Engineer: The target is purine nucleoside phosphorylase from Pseudomonadota: MGDDPARVAENRQLLAALLPGAPLWLQQVHGTDVVDADAGAGAGVRATATATATSTATSTATADADARTDAAADASDSSIQPVPCGDAAITRTPGKVLAIMTADCLPVVLAACDGSVLGMAHAGWRGLAAGVLESTVKAMRSQHNEAPLRAWIGPAIGPTAFEVGEDVRTAFLADDPDAATCFRPGVAVHKWLADLPGLARRKLHRAGVQDVTLSGHCTVTDAEHFFSYRRDGQTGRFATLAWLNGSN

The starting design is a 71-residue minibinder: MSLLEKLRKISRDIRFFSDDELKRLVREIERGDYREVEFEKRIGKLDIIKYVFILNDGNIYLFIFTVTFRD

Folding the sequences together gives this model.
Amino acid sequence: MGDDPARVAENRQLLAALLPGAPLWLQQVHGTDVVDADAGAGAGVRATATATATSTATSTATADADARTDAAADASDSSIQPVPCGDAAITRTPGKVLAIMTADCLPVVLAACDGSVLGMAHAGWRGLAAGVLESTVKAMRSQHNEAPLRAWIGPAIGPTAFEVGEDVRTAFLADDPDAATCFRPGVAVHKWLADLPGLARRKLHRAGVQDVTLSGHCTVTDAEHFFSYRRDGQTGRFATLAWLNGSN
Amino acid sequence: MSLLEKLRKISRDIRFFSDDELKRLVREIERGDYREVEFEKRIGKLDIIKYVFILNDGNIYLFIFTVTFRD
């Protein structure tokens, strides 16, 4: 029942009643687009991604189109509220709640140490390789934000569980040869175990975000608290929500 | 304004924190044992909730929740 649009809307309303405001939900497509939650008319911030993985971006766009088509088909018999399409969001408004849905992919929270800006990103391996974190950092700094950023990487598939193929490893090594330290041989031939949180930390460090904290939770090994696609196949998603404190 | 008063002001708009939880958070802060406080809370039949707070230095608080909806 996790993806039934009516059930999702009900669950989101229940959650919103418990928060300082309604979260900005996203149509996540494993891309690098960053939505500015403070922008009028619902227009997202079109980040110029610094990532060079054009093939990754193309694959993400294709998956996005398929996901949108499926959602539109479900809505053909009822009203559906469009949500902005993107895999990250920023806000400079205290109390504005950002949200990322995952079941193994990284939810990354970024905040300026002076409280001036908050960002969140959905980083599966495709979006991560294509530069979603770099795009989020760039968007957070676009209005003369000079305070240091810190990052928190939430529960995600851990390095003992994320077996990937050569295509994934090649995507990360293309512009960062030292990312090789985040891969070790997997059990199956031509497979690797990827440290996805570690890859994200590398991307953040290279983007100038030095203070990076990991939650330390693996979604695969902690079935009590987290949904995991790698463990269970079709499953629900959990939300990571964040906001900065309101006015004093 | 005390830290507890600041958190109470913020929490008036949030159903995830009880006053007892805020007092516990303040005690953890005053002991100096943390950069983030983690606890679990269930709200109704739809929540298994893992709370993570990342507390920036000074008067800036970053609240982070992980929320699992269970039917």

How does it sit?

Analyst: The binder's third strand pairs with a target strand: binder Tyr61, Phe63, Phe65 and Val67 form backbone hydrogen bonds with target Asn245, Trp243, Leu241 and Ala239. On one face, binder Phe65, Val67 and Phe69 cover a patch around target Leu15 and Leu19. On the other, binder Leu62, Ile64 and Thr66 meet target Val109, Trp152 and Pro155. These structures are predictions, and every outcome is computed from them rather than measured.

Engineer: What happens with E38N, N56I, I60V and I64K?

Analyst: The predicted effect is strongly negative, and the variant has no reliable placement. Binder Ile64 normally rests on target Val109 and Trp152, so lysine probably puts a charge in a greasy site. Replacing binder Glu38, which hydrogen-bonds to target His217, could also contribute.

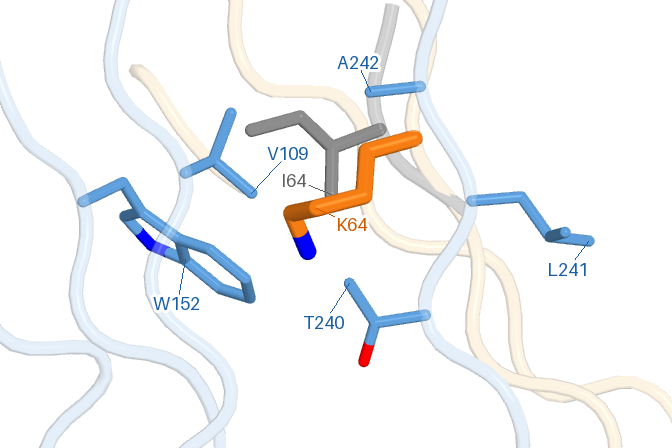
I64K near target Val109 and Trp152, with the old side chain gray, the new one orange and target residues blue. Only one of the repeated predictions is pictured each time, with dashes for its possible hydrogen bonds; a bond that most other predictions lack is treated as absent in the text.

Engineer: And E36I, E40L, N56R and L62F?

Analyst: Here the predicted effect is negative. Binder Phe62 meets target Ala111 and Arg150 instead of Val109 and Leu244, suggesting that the ring fits leucine's space poorly. Binder Leu40 cannot keep glutamate's hydrogen bond to target His225, and the salt bridge from binder Arg35 to target Asp211 disappears. Closer packing by binder Ile36 does not compensate.

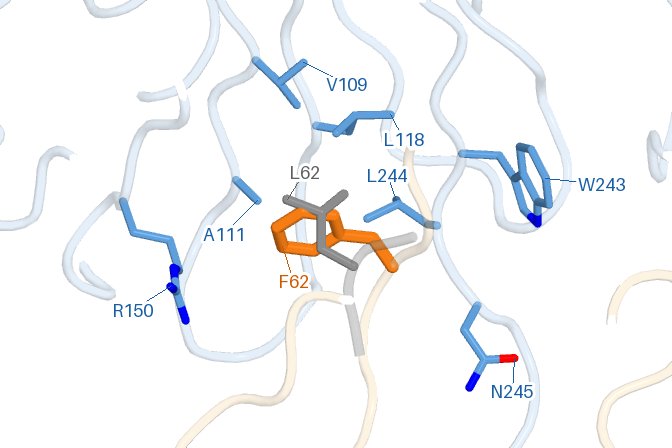
L62F among target Val109, Ala111, Arg150 and Leu244.

Engineer: How about R35Y, Y61T and V67E?

Analyst: They have a large negative predicted effect, leaving the binding arrangement uncertain. Binder Val67 lies against target Leu15 within the paired strand, where burying glutamate would likely be costly. The variant also removes the arginine that pairs with target Asp211, so the cause may be shared.

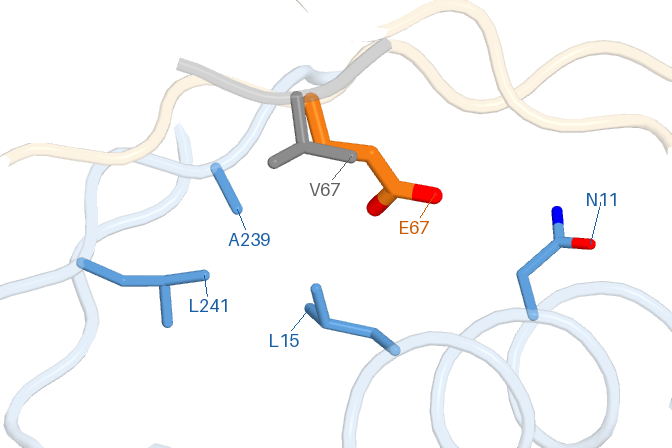
V67E beside target Leu15, Ala239 and Leu241.

Engineer: What do E40Y, N56I, Y61V and R70I do?

Analyst: Their predicted effect is negative. In the incumbent, still the starting design, binder Glu40 hydrogen-bonds to target His225, binder Arg70 to the backbone of target Glu224, and binder Tyr61 leans on target Asn245. Both ends of the strand may lose support, but the new contacts are too uncertain to say.

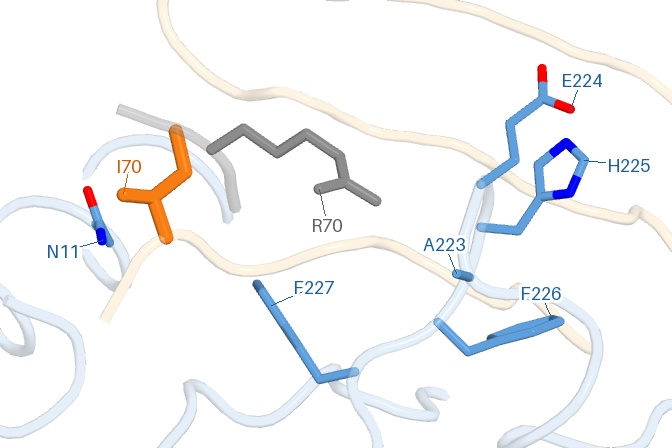
R70I near target Glu224 and His225, with the variant laid onto the earlier design's pose.

Engineer: Suppose the replacements are N56Y, Y61H and L62V.

Analyst: The predicted effect is neutral, so the incumbent stays. Binder His61 keeps the backbone pairing with target Asn245 and lies against Asp114 and Gly115. Binder Val62 meets target Leu118 in place of Val109 and Leu244. A smaller hydrophobic residue seems tolerable there, at least in this combination.

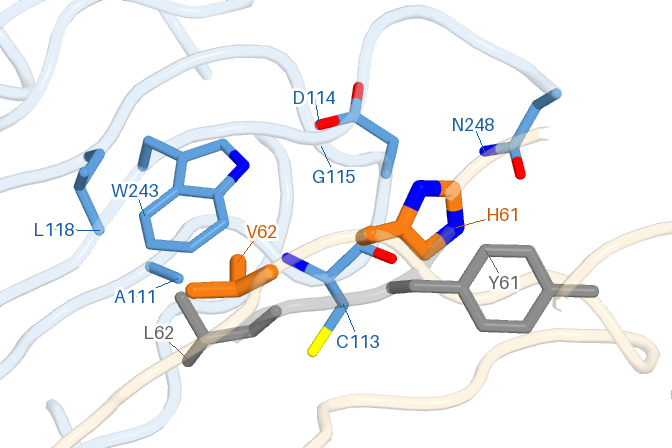
Y61H and L62V with target Asp114, Gly115 and Leu118.

Engineer: What about K9Y, R15F, F65I and T68F?

Analyst: Essentially no change is predicted. Binder Ile65 preserves the strand pairing but no longer reaches target Leu19. Binder Phe68 trades a hydrogen bond to the backbone of target His225 for packing against His225, Phe227 and Phe238. Binder Phe15 finds target Trp243, while binder Tyr9 lacks lysine's bond to target Asn248. Gains and losses may cancel.

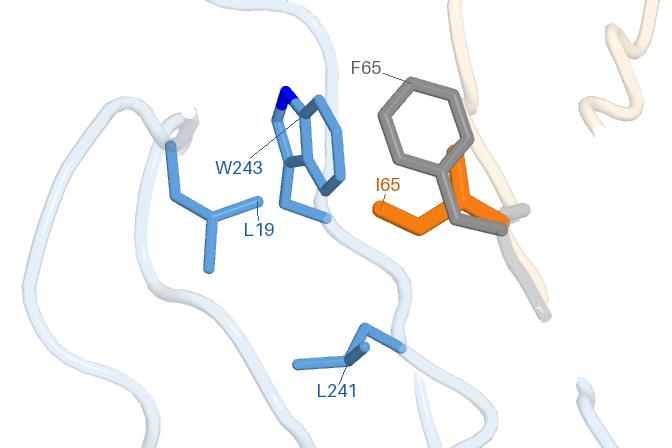
F65I alongside target Leu19, Leu241 and Trp243.

Engineer: And E36L, L55E and T68M?

Analyst: This variant is also neutral in the predictions. Binder Met68 gives up threonine's hydrogen bond and stretches along target His225, Phe226 and Phe227, a reasonable setting for a flexible nonpolar chain. Binder positions 36 and 55 only graze the target, before and after.

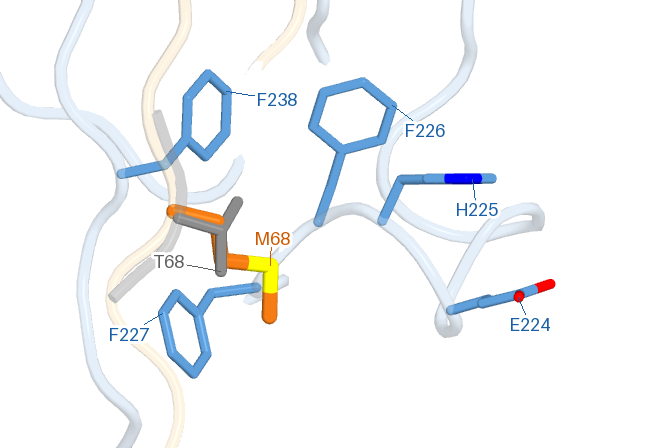
T68M by target His225, Phe226 and Phe227.

Engineer: How do F65L, V67K, T68L and F69H fare?

Analyst: The predicted effect is sharply negative, with no dependable arrangement of the complex. Binder Val67 and Phe69 both cover target Leu15, and lysine and histidine make that cover much more polar. Either charge at position 67 now accompanies a large drop, which suggests a need for hydrophobicity, though neither replacement occurs alone.

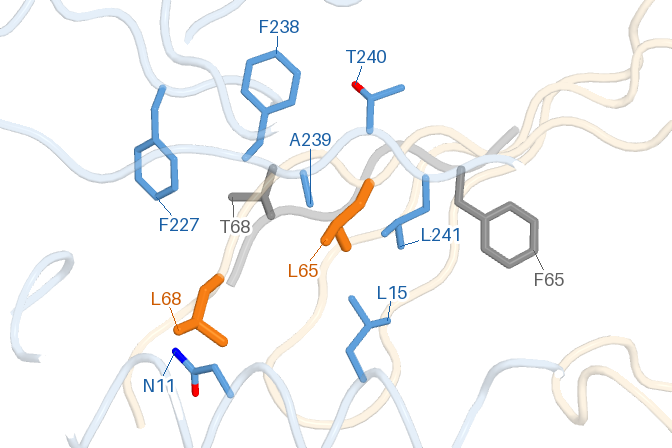
F65L and T68L near target Leu241 and Phe227, with the variant laid onto the earlier design's pose.

Engineer: What comes of F53L, I60T and T66V?

Analyst: The predicted effect is positive, and this variant becomes the incumbent. On the binder's second strand, Leu53 settles against target Arg150 and Trp152, where phenylalanine has no lasting contact. Binder Val66, with a methyl replacing threonine's hydroxyl, reaches target Phe238 as well as Pro155. Binder Thr60 sits more loosely by target Asp114 and Gly115. The added nonpolar packing plausibly explains the gain.

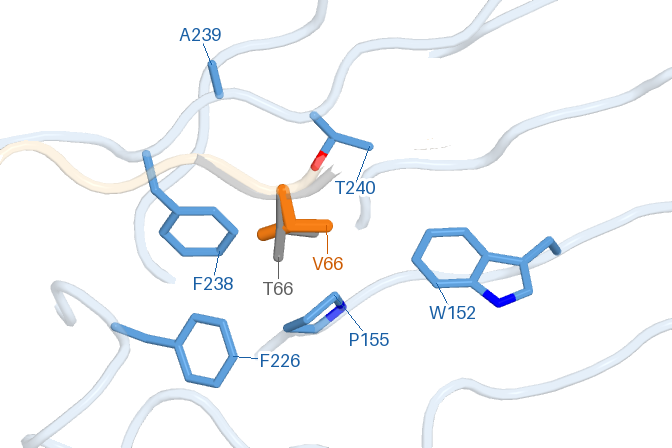
T66V near target Trp152, Pro155 and Phe238.

Engineer: From there, what about F16S, N59F, Y61L and V66T?

Analyst: Together they have a positive predicted effect, and all carry forward. Binder Phe59 adds a backbone hydrogen bond to target Asn245, while binder Leu61 keeps tyrosine's contacts there. Binder Asn56 also gains a bond to the backbone of target Cys113, so that loop may be better seated. The gain comes despite binder Ser16 losing target Pro20 and Trp243, and the restored binder Thr66 losing target Phe238. Valine at 66 therefore seems dispensable.

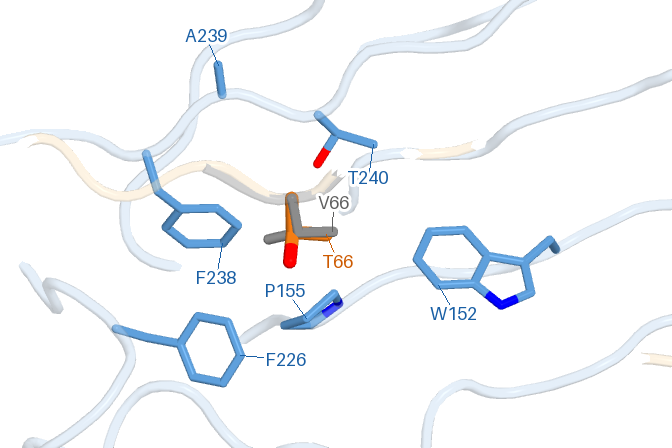
V66T facing target Pro155 and Phe238.

Engineer: What follows from R15S, L53F, F59R and L61Y?

Analyst: A strongly negative predicted effect. In the incumbent, binder Arg15 hydrogen-bonds to the backbone of target Ala17 and Leu19, at a helix end, and serine is probably too short to substitute. Binder Arg59 also loses the backbone bond to target Asn245. Binder Phe53 and Tyr61 keep the leucines' partners, so contacts reveal little about their part.

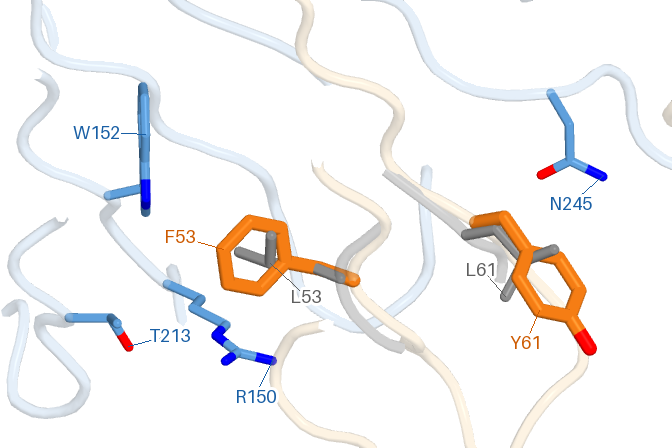
L61Y and L53F with target Asn245, Arg150 and Trp152.

Engineer: And D13S, R15N and L53M?

Analyst: That combination is negative in the predictions. The incumbent's Asp13 hydrogen-bonds to target Trp243 and the backbone of Gly246, but neither Ser13 nor Asn15 of the variant holds a stable contact. Binder Met53 still meets target Arg150 and Trp152, making the lost loop bonds the likelier cause.

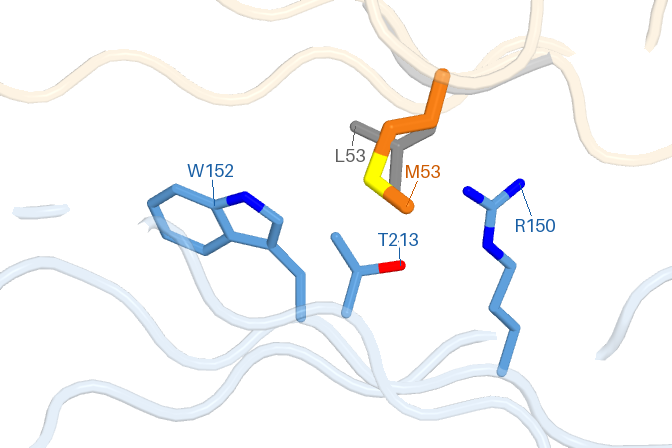
L53M next to target Arg150, Trp152 and Thr213.

Engineer: How does a variant with K9H, R35W and L55I compare?

Analyst: It comes out about level in the predictions, and the incumbent stays. Binder Trp35 still rests on target Arg150. It forfeits the backbone bond there and the salt bridge to target Asp211, but also removes a positive charge close to Arg150, perhaps an even trade. Binder His9 lets go of target Asn248, and binder Ile55 retains target Cys113.

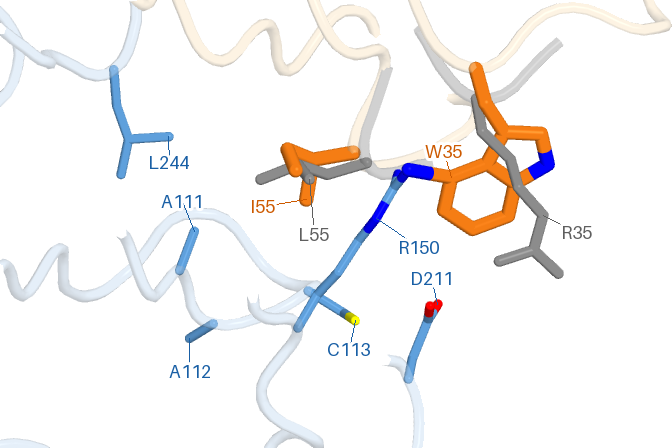
L55I and R35W around target Cys113, Arg150 and Asp211.

Engineer: What about D13K, L22K and F59K?

Analyst: The predicted effect is negative by a wide margin. Binder Lys13 bonds to the backbone of target Asn248, abandoning aspartate's contacts with Trp243, Asn245 and Gly246. Unlike aspartate, its charged side chain cannot accept a hydrogen bond from tryptophan, which may matter. Binder Lys59 also loses the bond to target Asn245. Binder position 22 stays off the interface, though lysine could disturb the fold.

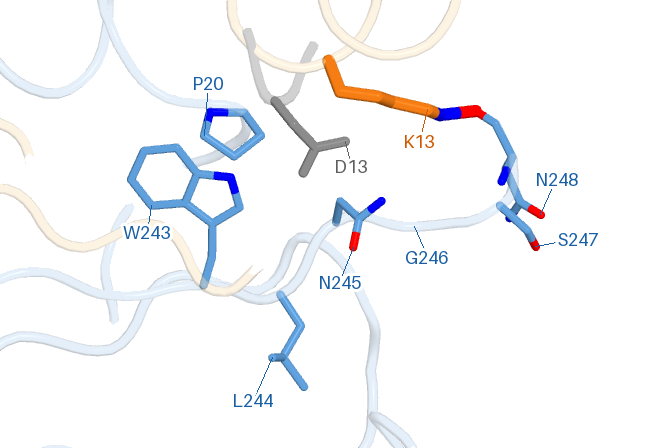
D13K near target Trp243, Gly246 and Asn248.

Engineer: What do R12L, L53Q, T60V and T66I give?

Analyst: Their predicted effect is negative. Binder Ile66 adds packing with target Trp152 and Phe238, and binder Val60 with target Asp114 and Gly115. However, binder Leu12 loses target Pro20, binder Gln53 loses target Arg150, and the backbone bonds from binder Arg35 and Phe59 vanish. The extra packing apparently cannot offset these losses.

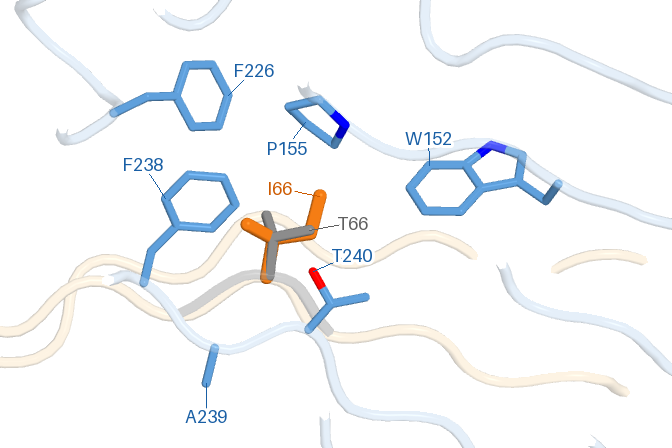
T66I among target Trp152, Pro155 and Phe238.

Engineer: And R12K, E38D, L55R and R70W?

Analyst: The predicted effect is heavily negative, and the binder's position is unresolved. Binder Leu55 lies against target Cys113 and Arg150, so arginine there might be repelled. Replacing binder Arg70 may also cost its bond to the backbone of target Glu224.

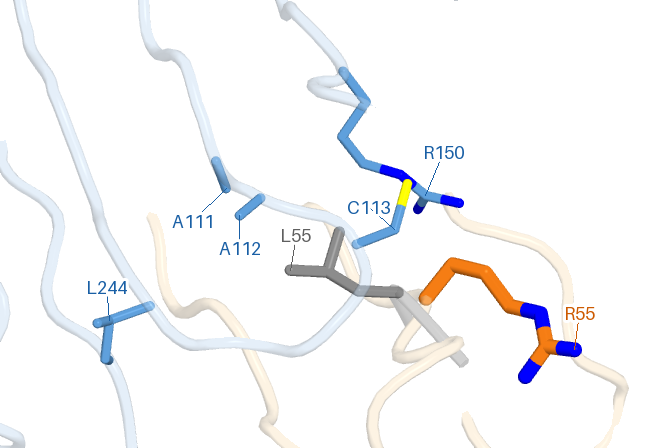
L55R beside target Cys113 and Arg150.

Engineer: Which design is best overall?

Analyst: The incumbent carrying F16S, F53L, N59F, I60T and Y61L. It is predicted to be far better than the start, with a confidently modelled interface: MSLLEKLRKISRDIRSFSDDELKRLVREIERGDYREVEFEKRIGKLDIIKYVLILNDGFTLLFIFTVTFRD

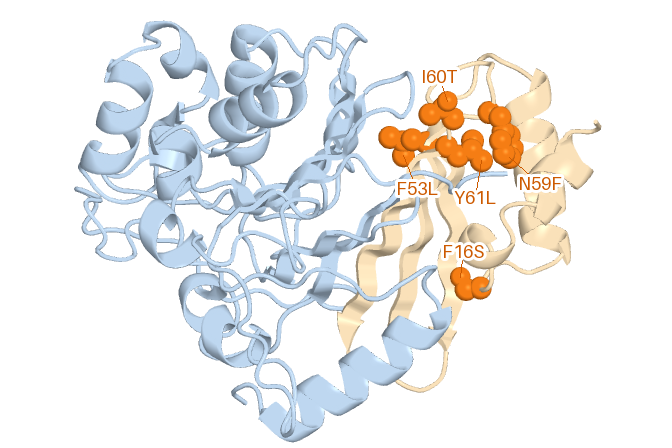
The whole final complex, with the target pale blue, the binder pale orange and side chains that differ from the start as orange spheres.

Engineer: So what does this target want from a binder?

Analyst: The predictions favor a strand paired with the target from Ala239 to Asn245, with hydrophobic side chains on both faces. Binder Leu62 and Ile64 cover target Val109, while binder Phe63, Phe65, Val67 and Phe69 span target Trp243, Leu241 and Leu15. Beside that strand, they favor binder Leu53 against target Trp152, and a loop whose backbone bonds to target Asn245, as with binder Phe59 and Leu61. Polar anchors appear to matter too: an acceptor such as binder Asp13 for target Trp243, and a long donor such as binder Arg15 for the backbone near target Ala17.

Because replacements come in groups, each preference is an inference. Binder positions 9 and 68 look tolerant, and extra bulk at 66 brings no consistent benefit. The predictions argue against charges at binder positions 64 and 67, arginine at 55, and giving up the hydrogen bonds at 13, 15, 59 and 70.